# An antibody Fv against a DUF4279 protein from Zooshikella ganghwensis

A methionine ends the sequence of the target, a DUF4279 domain-containing protein from Zooshikella ganghwensis, and its flexible, hydrophobic side chain lay within the site occupied by an antibody Fv. The site was mostly β-strand, with loops at its margins. All structures and binding effects described here come from computation, not measurement.

Target: MIMKNSTVKTYFLVADFSISTDEVSKILCLKPSDCANKAEIKNNQIGEPFKVINSYWELSLSTDTDPDLENYIINLIDILKERSSNINNLQKIAPNSELNIMLNVTIKPNCSFPGLLLSPKHMKFLVEHNINLVIDFM

Starting Fv: VH: EVQLLESGGGLVQPGGSLRLTCATSGFLIRFFSMSWVRQAPGKGLEWVSSYFAVSSVAYYADSVKGRFTISRDNSKSTLSLHMNSLRAEDSALYFCAKEFFDPGDNYIIVSWGQGTLVTVSS VL: DIQMTQSPSTLSASVGDRVTITCRASQSIDDLLAWYQQKPGKAPKLLIYTASTLRSGVPSRFSGSGSGTEFTLTISSLQPDDFATYYCQHYYRIPYTFGQGTKVEIK

The predicted pose of the binder on its target:
Amino acid sequence: MIMKNSTVKTYFLVADFSISTDEVSKILCLKPSDCANKAEIKNNQIGEPFKVINSYWELSLSTDTDPDLENYIINLIDILKERSSNINNLQKIAPNSELNIMLNVTIKPNCSFPGLLLSPKHMKFLVEHNINLVIDFM
Amino acid sequence: EVQLLESGGGLVQPGGSLRLTCATSGFLIRFFSMSWVRQAPGKGLEWVSSYFAVSSVAYYADSVKGRFTISRDNSKSTLSLHMNSLRAEDSALYFCAKEFFDPGDNYIIVSWGQGTLVTVSS
Amino acid sequence: DIQMTQSPSTLSASVGDRVTITCRASQSIDDLLAWYQQKPGKAPKLLIYTASTLRSGVPSRFSGSGSGTEFTLTISSLQPDDFATYYCQHYYRIPYTFGQGTKVEIK
Repeated sequence: MIMKNSTVKTYFLVADFSISTDEVSKILCLKPSDCANKAEIKNNQIGEPFKVINSYWELSLSTDTDPDLENYIINLIDILKERSSNINNLQKIAPNSELNIMLNVTIKPNCSFPGLLLSPKHMKFLVEHNINLVIDFM
Repeated sequence: EVQLLESGGGLVQPGGSLRLTCATSGFLIRFFSMSWVRQAPGKGLEWVSSYFAVSSVAYYADSVKGRFTISRDNSKSTLSLHMNSLRAEDSALYFCAKEFFDPGDNYIIVSWGQGTLVTVSS
Repeated sequence: DIQMTQSPSTLSASVGDRVTITCRASQSIDDLLAWYQQKPGKAPKLLIYTASTLRSGVPSRFSGSGSGTEFTLTISSLQPDDFATYYCQHYYRIPYTFGQGTKVEIK
């Protein structure tokens, strides 16, 4: 059976910051779905230790539920818009921080790309905070 | 379109060193995990190494651990495999590959280069 | 480490035949299995991921099934373009491993 809808993974990625991930969380008033400090020793899924080379902080909206592509991005943007002043503070405190919205789309076999509308209001928010939109497909 | 072009293969003596380079285009190498997979002549596919974009962490198959180093240059959009202490069993066609990070947090190899041939012989 | 065992190693078939290739994992990998097609002198090509999901652009005569430790790739009506070597691969955890391959040859 061919799946009816594409599946989407959407997450906010903060990278290249020099402060701790705990400080990023406090400034943003958000709990990350995954993060690690530079030089932190983490275990992979088979228990092997590895050393993190670059700090990263993620907030993920990955789900098995079936909203369309536009709704995934809008939901994430809405969360971030509630934190507009906090994002400004992060960029003052950690000016090398790179802010990204990541969007990974799986296109079902018999369907075209589901389309994406980013309104001028949403685009203004991204530009205002220097947030990249990064999209990948399979 | 995603493009992966490997180079740097050649003939080398046992104990020698070689650097493979994968030139990439059509995606932002900084944000995506990548891997090297090899295929010995007349044999199957063997995973060699992965570079995970988010953490910038490298993993290696036991057969190459300590001898091979994977690295990435974001400004040049290249992935490299530095191979030291080469052995006859390292002779293979080496593929560079791009991974897709799916909604289940799994990494799937989705795009492959054409490979570069490494021959280790005395 | 998780070992992947394919059978058969070589399969001779005619155009129009139904072809079935099996792949067994040494422990459960849930549905985290991919199938690749490789023609001589070419890079592998992803056909199926998540055991049964067909990659966009792959002909519908290809299908996959299974979960846990037992998986199959089926070609419902073999075409001339399908003579190739097929590999299963788990992506359940590192190290990733491939099956030994199944060469599908013209009879």

Numbering is sequential along each chain, and antibody residues are always marked heavy or light. Initially, heavy F100 lay against the target's last residues, including M138, and heavy F31 covered the patch around target M102 and V134. Salt bridges joined heavy R30 to target D16 and E98, heavy K98 to target D136, and heavy D105 to target K9. Each design was made from, and compared with, the working design, meaning the best up to that point.

## 1. Heavy N106F

Introducing heavy N106F was predicted to lower binding. The CDR-H3 asparagine had made no lasting contact with the target, and the variant could not be placed reliably, so contacts did not explain the loss. The starting Fv was kept.

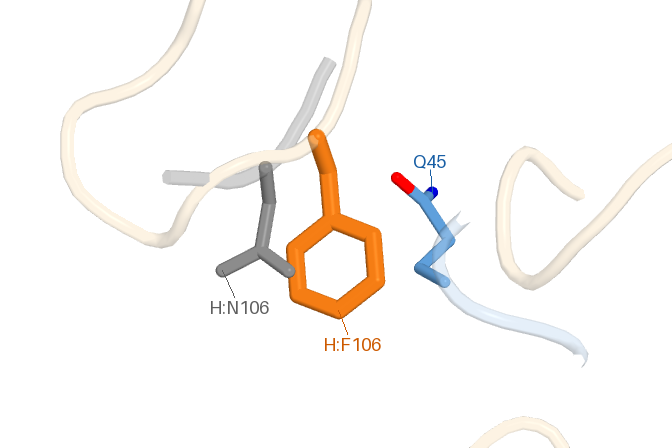
Heavy N106F near target Q45, with the old side chain in gray, the new one in orange and target residues in blue. Here and below, any dashes link polar atoms that lie close in one sampled model; the text goes by what most predictions agree on, which may be fewer bonds.

## 2. Heavy P103V

Grafting heavy P103V onto the working design left its modelled grip about the same. In CDR-H3, proline had rested on target T7 and K9, whereas valine met T7, V8 and T63. Heavy F32 lost target V134, while the light chain gained contacts with target K108 and Q45. These shifts may have balanced out, and proline stayed.

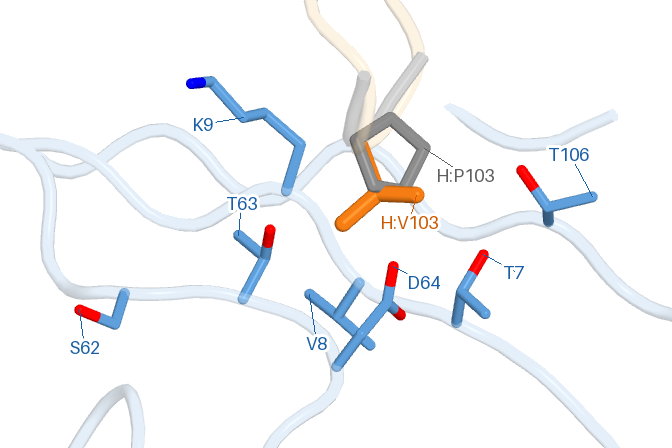
Heavy P103V among target T7, V8, K9 and T63.

## 3. Heavy S56G/D102T/N106F

With heavy S56G/D102T/N106F, the complex was predicted to be more stable. In CDR-H2, heavy G56 gave up the serine's packing against target I53 and its hydrogen bond to N54, but neighboring heavy S55 gained a backbone hydrogen bond to that same N54. In CDR-H3, heavy T102 only grazed target K9, as the aspartate had, and heavy F106 settled against target Q45.

Heavy N106F had been unfavorable alone, so its effect apparently depended on its companions. Glycine's flexibility may have helped the backbones pair, but no substitution could be credited individually. All three were carried forward.

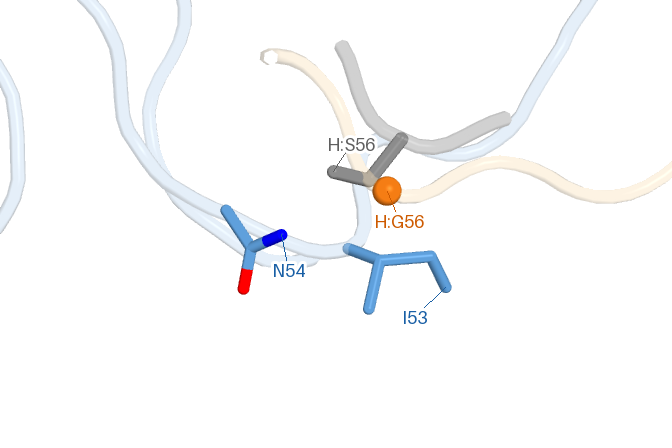
Heavy S56G beside target I53 and N54.

## 4. Heavy S55T

Introducing heavy S55T raised predicted binding. Threonine preserved the backbone hydrogen bonds from CDR-H2 to target I53 and N54 and added packing against target F50 and Y56, although heavy I108 lost touch with target M138. The extra methyl group probably filled space beside the aromatic rings, and β-branching suits an extended backbone. Heavy T55 joined the working design.

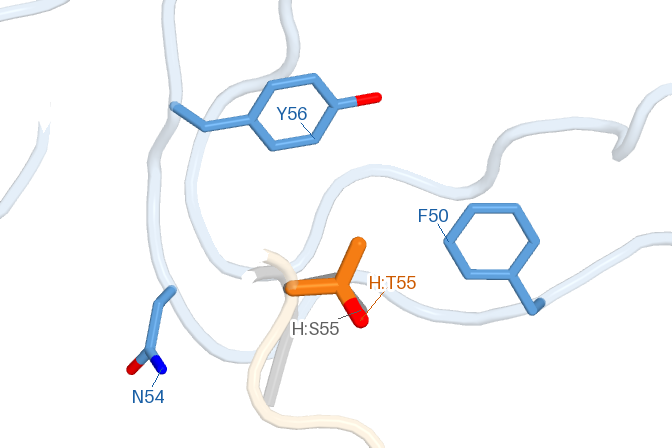
Heavy S55T with target F50, N54 and Y56.

## 5. Heavy P103V

Grafting heavy P103V onto this working design greatly loosened its predicted grip. Proline now lay along target S6, T7, V8 and K9, and valine kept only K9. Heavy F106 also lost target I46, though heavy I108 regained target M138.

The same exchange had been neutral in design 2. A plausible reading is that the revised CDR-H3 had come to rely on proline's rigid ring to hold it against the strand. Proline was retained.

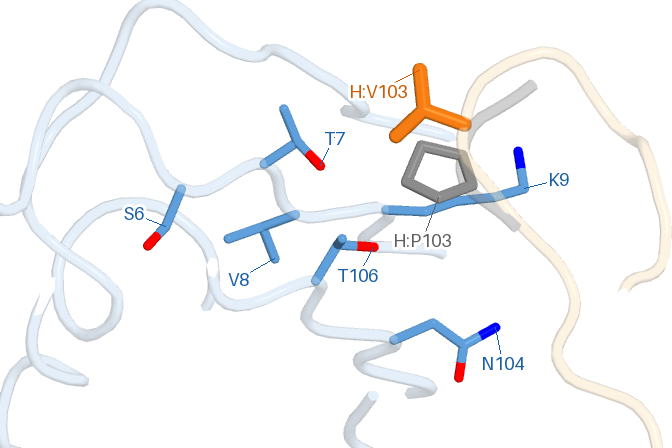
Heavy P103V along target S6, T7, V8 and K9.

## 6. Heavy F32L and light L54N

With heavy F32L and light L54N, the modelled complex was about as stable as before. The CDR-H1 leucine lost the phenylalanine's contacts with target V134 and D136, and the CDR-L2 asparagine only brushed target P109, where leucine had packed. Neighbors may have compensated, since heavy F27 reached target D136 and light T53 reached target P109. Neither substitution was adopted.

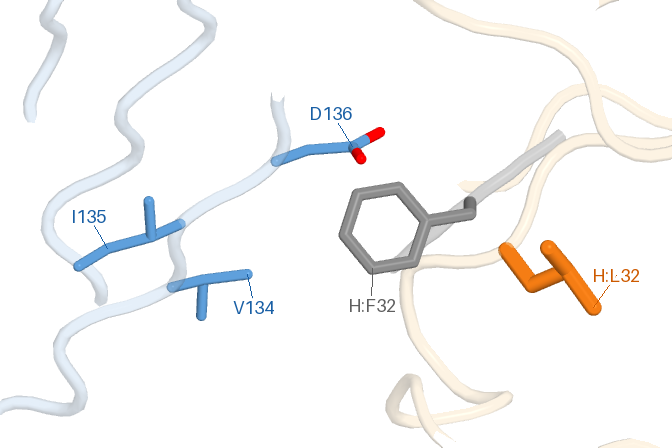
Heavy F32L near target V134, I135 and D136.

## 7. Heavy V54T/P103V and light R93K

Introducing heavy V54T/P103V with light R93K lowered predicted binding sharply. In CDR-H2, the more polar heavy T54 kept target Y56 but lost L13. Heavy V103 met target K9 and T63 but abandoned S6 through V8, and heavy F106 again lost target I46. In CDR-L3, light K93 stayed against target I46 and E48 without the arginine's salt bridge.

Heavy P103V alone had caused a large loss in this background, so it could have accounted for the result. The set was discarded.

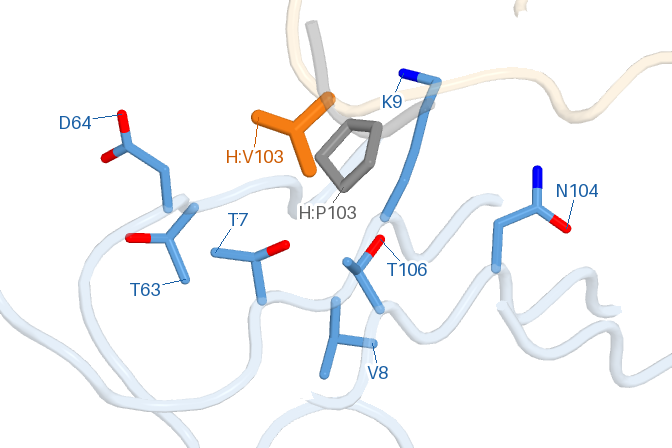
Heavy P103V with target T7, V8, K9 and T63.

## 8. Light R93K

Grafting light R93K alone onto the working design left its computed grip essentially unchanged. Like arginine, lysine lay against target I46 and E48 and formed a salt bridge with the glutamate. A long aliphatic stem with a positive tip seemed sufficient here. The working design kept arginine.

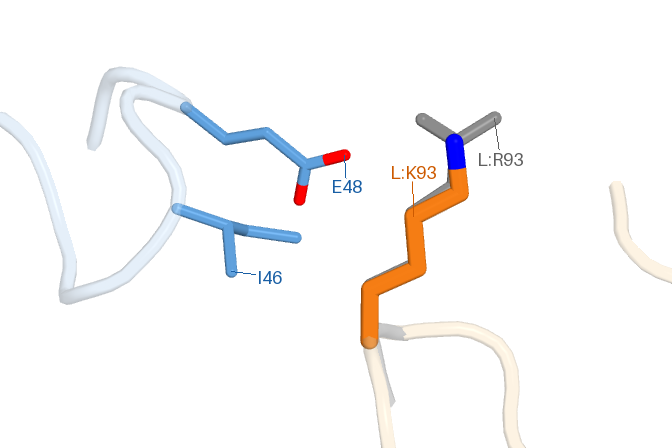
Light R93K beside target I46 and E48.

## 9. Heavy F106Y

With heavy F106Y, the complex was predicted to be less stable. Phenylalanine had touched both target Q45 and I46, but tyrosine held only Q45. The added hydroxyl may have been awkward beside the hydrophobic isoleucine, displacing the ring. Phenylalanine remained.

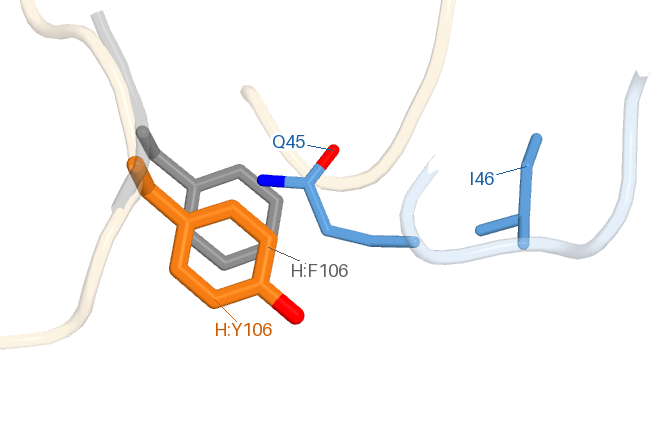
Heavy F106Y against target Q45 and I46.

## 10. Heavy G56R/D105H and light S56Y

Introducing heavy G56R/D105H with light S56Y was predicted to lower binding greatly. Heavy G56 had skirted target I53 and N54, and light S56, in CDR-L2, had touched target I107. Heavy D105, in CDR-H3, had supplied the salt bridge to target K9 and a backbone hydrogen bond to Q45.

No dependable model of the complex emerged. Loss of the negative charge and crowding in CDR-H2 were both plausible causes, and the set was dropped.

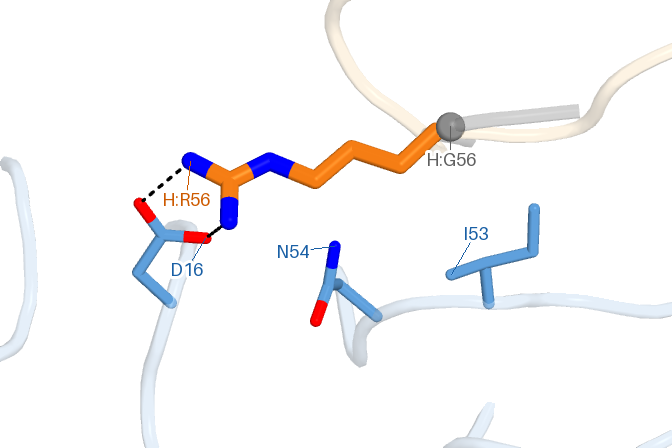
Heavy G56R near target D16, I53 and N54.

## 11. Heavy R30L/D105P and light Y49I

Grafting heavy R30L/D105P and light Y49I onto the working design severely weakened its predicted grip. Leucine could not replace the CDR-H1 arginine's salt bridges to target D16 and E98, nor proline the aspartate's bridge to target K9. The light framework also lost the aromatic ring that had rested on target M138.

The variant's position on the target was uncertain, so the role of the missing charges remained an inference. None of these substitutions was kept.

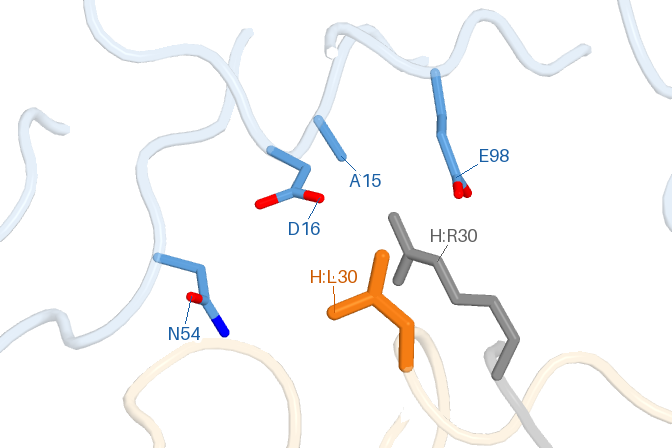
Heavy R30L near target D16 and E98.

## 12. Heavy F101L and light D31N/R93K

With heavy F101L and light D31N/R93K, the modelled complex was more stable. In CDR-H3, leucine kept the phenylalanine's packing against target K9 and Y11, though the backbone hydrogen bond to N104 disappeared. Heavy I108 returned to target M138. Light K93 maintained the contacts with target I46 and E48, including the salt bridge, while light position 31, in CDR-L1, made no steady contact before or after.

Light R93K had been neutral alone, which pointed toward the other substitutions without separating them. The smaller leucine might have let CDR-H3 settle more closely. All three entered the working design.

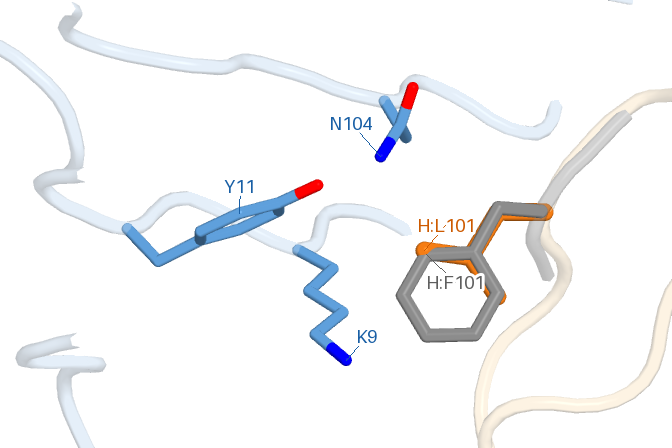
Heavy F101L with target K9, Y11 and N104.

## 13. Heavy F32W/G56I/V110G

Introducing heavy F32W/G56I/V110G caused a large fall in predicted binding. Tryptophan added bulk where heavy F32 had met target V134 and D136, and isoleucine replaced the glycine beside target I53 and N54. In CDR-H3, glycine removed the valine side chain that had touched target M138.

Crowding or lost packing could have been responsible, but the variant gave no trustworthy bound structure to distinguish them. The working design stood.

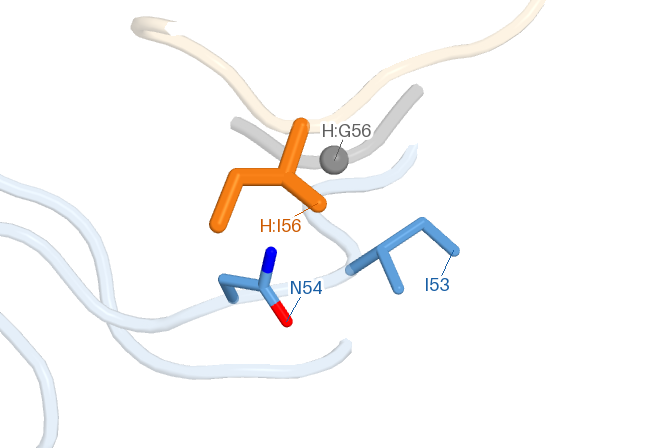
Heavy G56I beside target I53 and N54, with the variant laid onto the earlier design's pose.

## 14. Heavy F31G/G104Y/F106Y

Grafting heavy F31G/G104Y/F106Y onto the working design loosened its computed grip drastically. In CDR-H1, heavy F31 had spanned target E98, N100, M102 and V134, whereas glycine scarcely reached M102. Heavy R30 gained some packing against target E98. In CDR-H3, heavy Y104 merely skimmed target Q45, as glycine had, and heavy Y106 lost target I46, as in design 9.

Uncovering the largely hydrophobic patch probably added to the known cost of heavy F106Y, although heavy F31G was never tested alone. The set was not adopted.

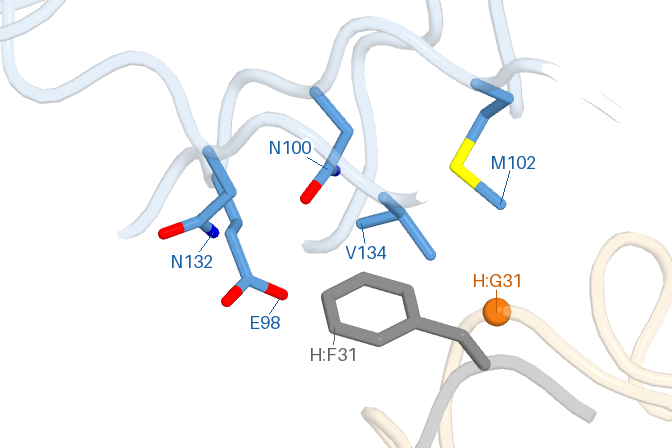
Heavy F31G over target E98, N100, M102 and V134.

## 15. Heavy R30K/S33N

With heavy R30K/S33N, both in CDR-H1, the complex was predicted to be more stable. Lysine preserved the salt bridges to target D16 and E98 and also packed against E98, a contact that heavy F31 relinquished. Neither serine nor asparagine at heavy position 33 engaged the target consistently. Lysine may have fitted the acidic pair better, or asparagine may have shaped the loop, but the contacts did not settle which. Both were kept.

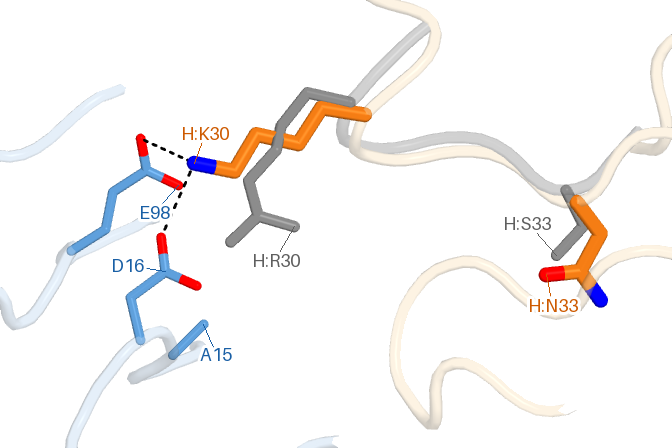
Heavy R30K/S33N with target A15, D16 and E98.

## What the target wants from a binder

Design 15 was the best overall, with far better predicted binding than the start and a confidently modelled interface. It carried heavy R30K/S33N/S55T/S56G/F101L/D102T/N106F and light D31N/R93K.

Final Fv: VH: EVQLLESGGGLVQPGGSLRLTCATSGFLIKFFNMSWVRQAPGKGLEWVSSYFAVTGVAYYADSVKGRFTISRDNSKSTLSLHMNSLRAEDSALYFCAKEFLTPGDFYIIVSWGQGTLVTVSS VL: DIQMTQSPSTLSASVGDRVTITCRASQSIDNLLAWYQQKPGKAPKLLIYTASTLRSGVPSRFSGSGSGTEFTLTISSLQPDDFATYYCQHYYKIPYTFGQGTKVEIK

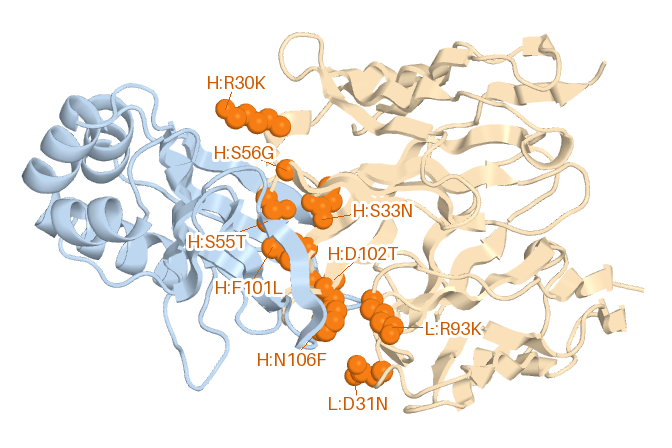
The final complex, with the target in pale blue, the binder in pale orange and the side chains that differ from the start as orange spheres.

The predictions favored hydrophobic cover for the target's strands: heavy F31 over target M102 and V134, heavy L101 against target K9 and Y11, and heavy F100, I108 and V110 with light Y49 around target M138. The best-supported choices, each tested singly, were heavy T55 for packing against target F50 and Y56 while pairing backbones, heavy P103 in the revised CDR-H3, and phenylalanine over tyrosine at heavy 106 beside target I46.

The favored designs also matched the target's charges, with heavy K30 at D16 and E98, heavy K98 at D136, heavy D105 at K9, and either lysine or arginine from light 93 at E48.

The predictions argued against removing the charges at heavy 30 and 105, stripping the side chains from heavy 31 or 110, or placing bulk at heavy 56, although those warnings came only from combined substitutions. They also favored retesting a substitution once its surroundings change, since heavy N106F and P103V each fared differently in different company.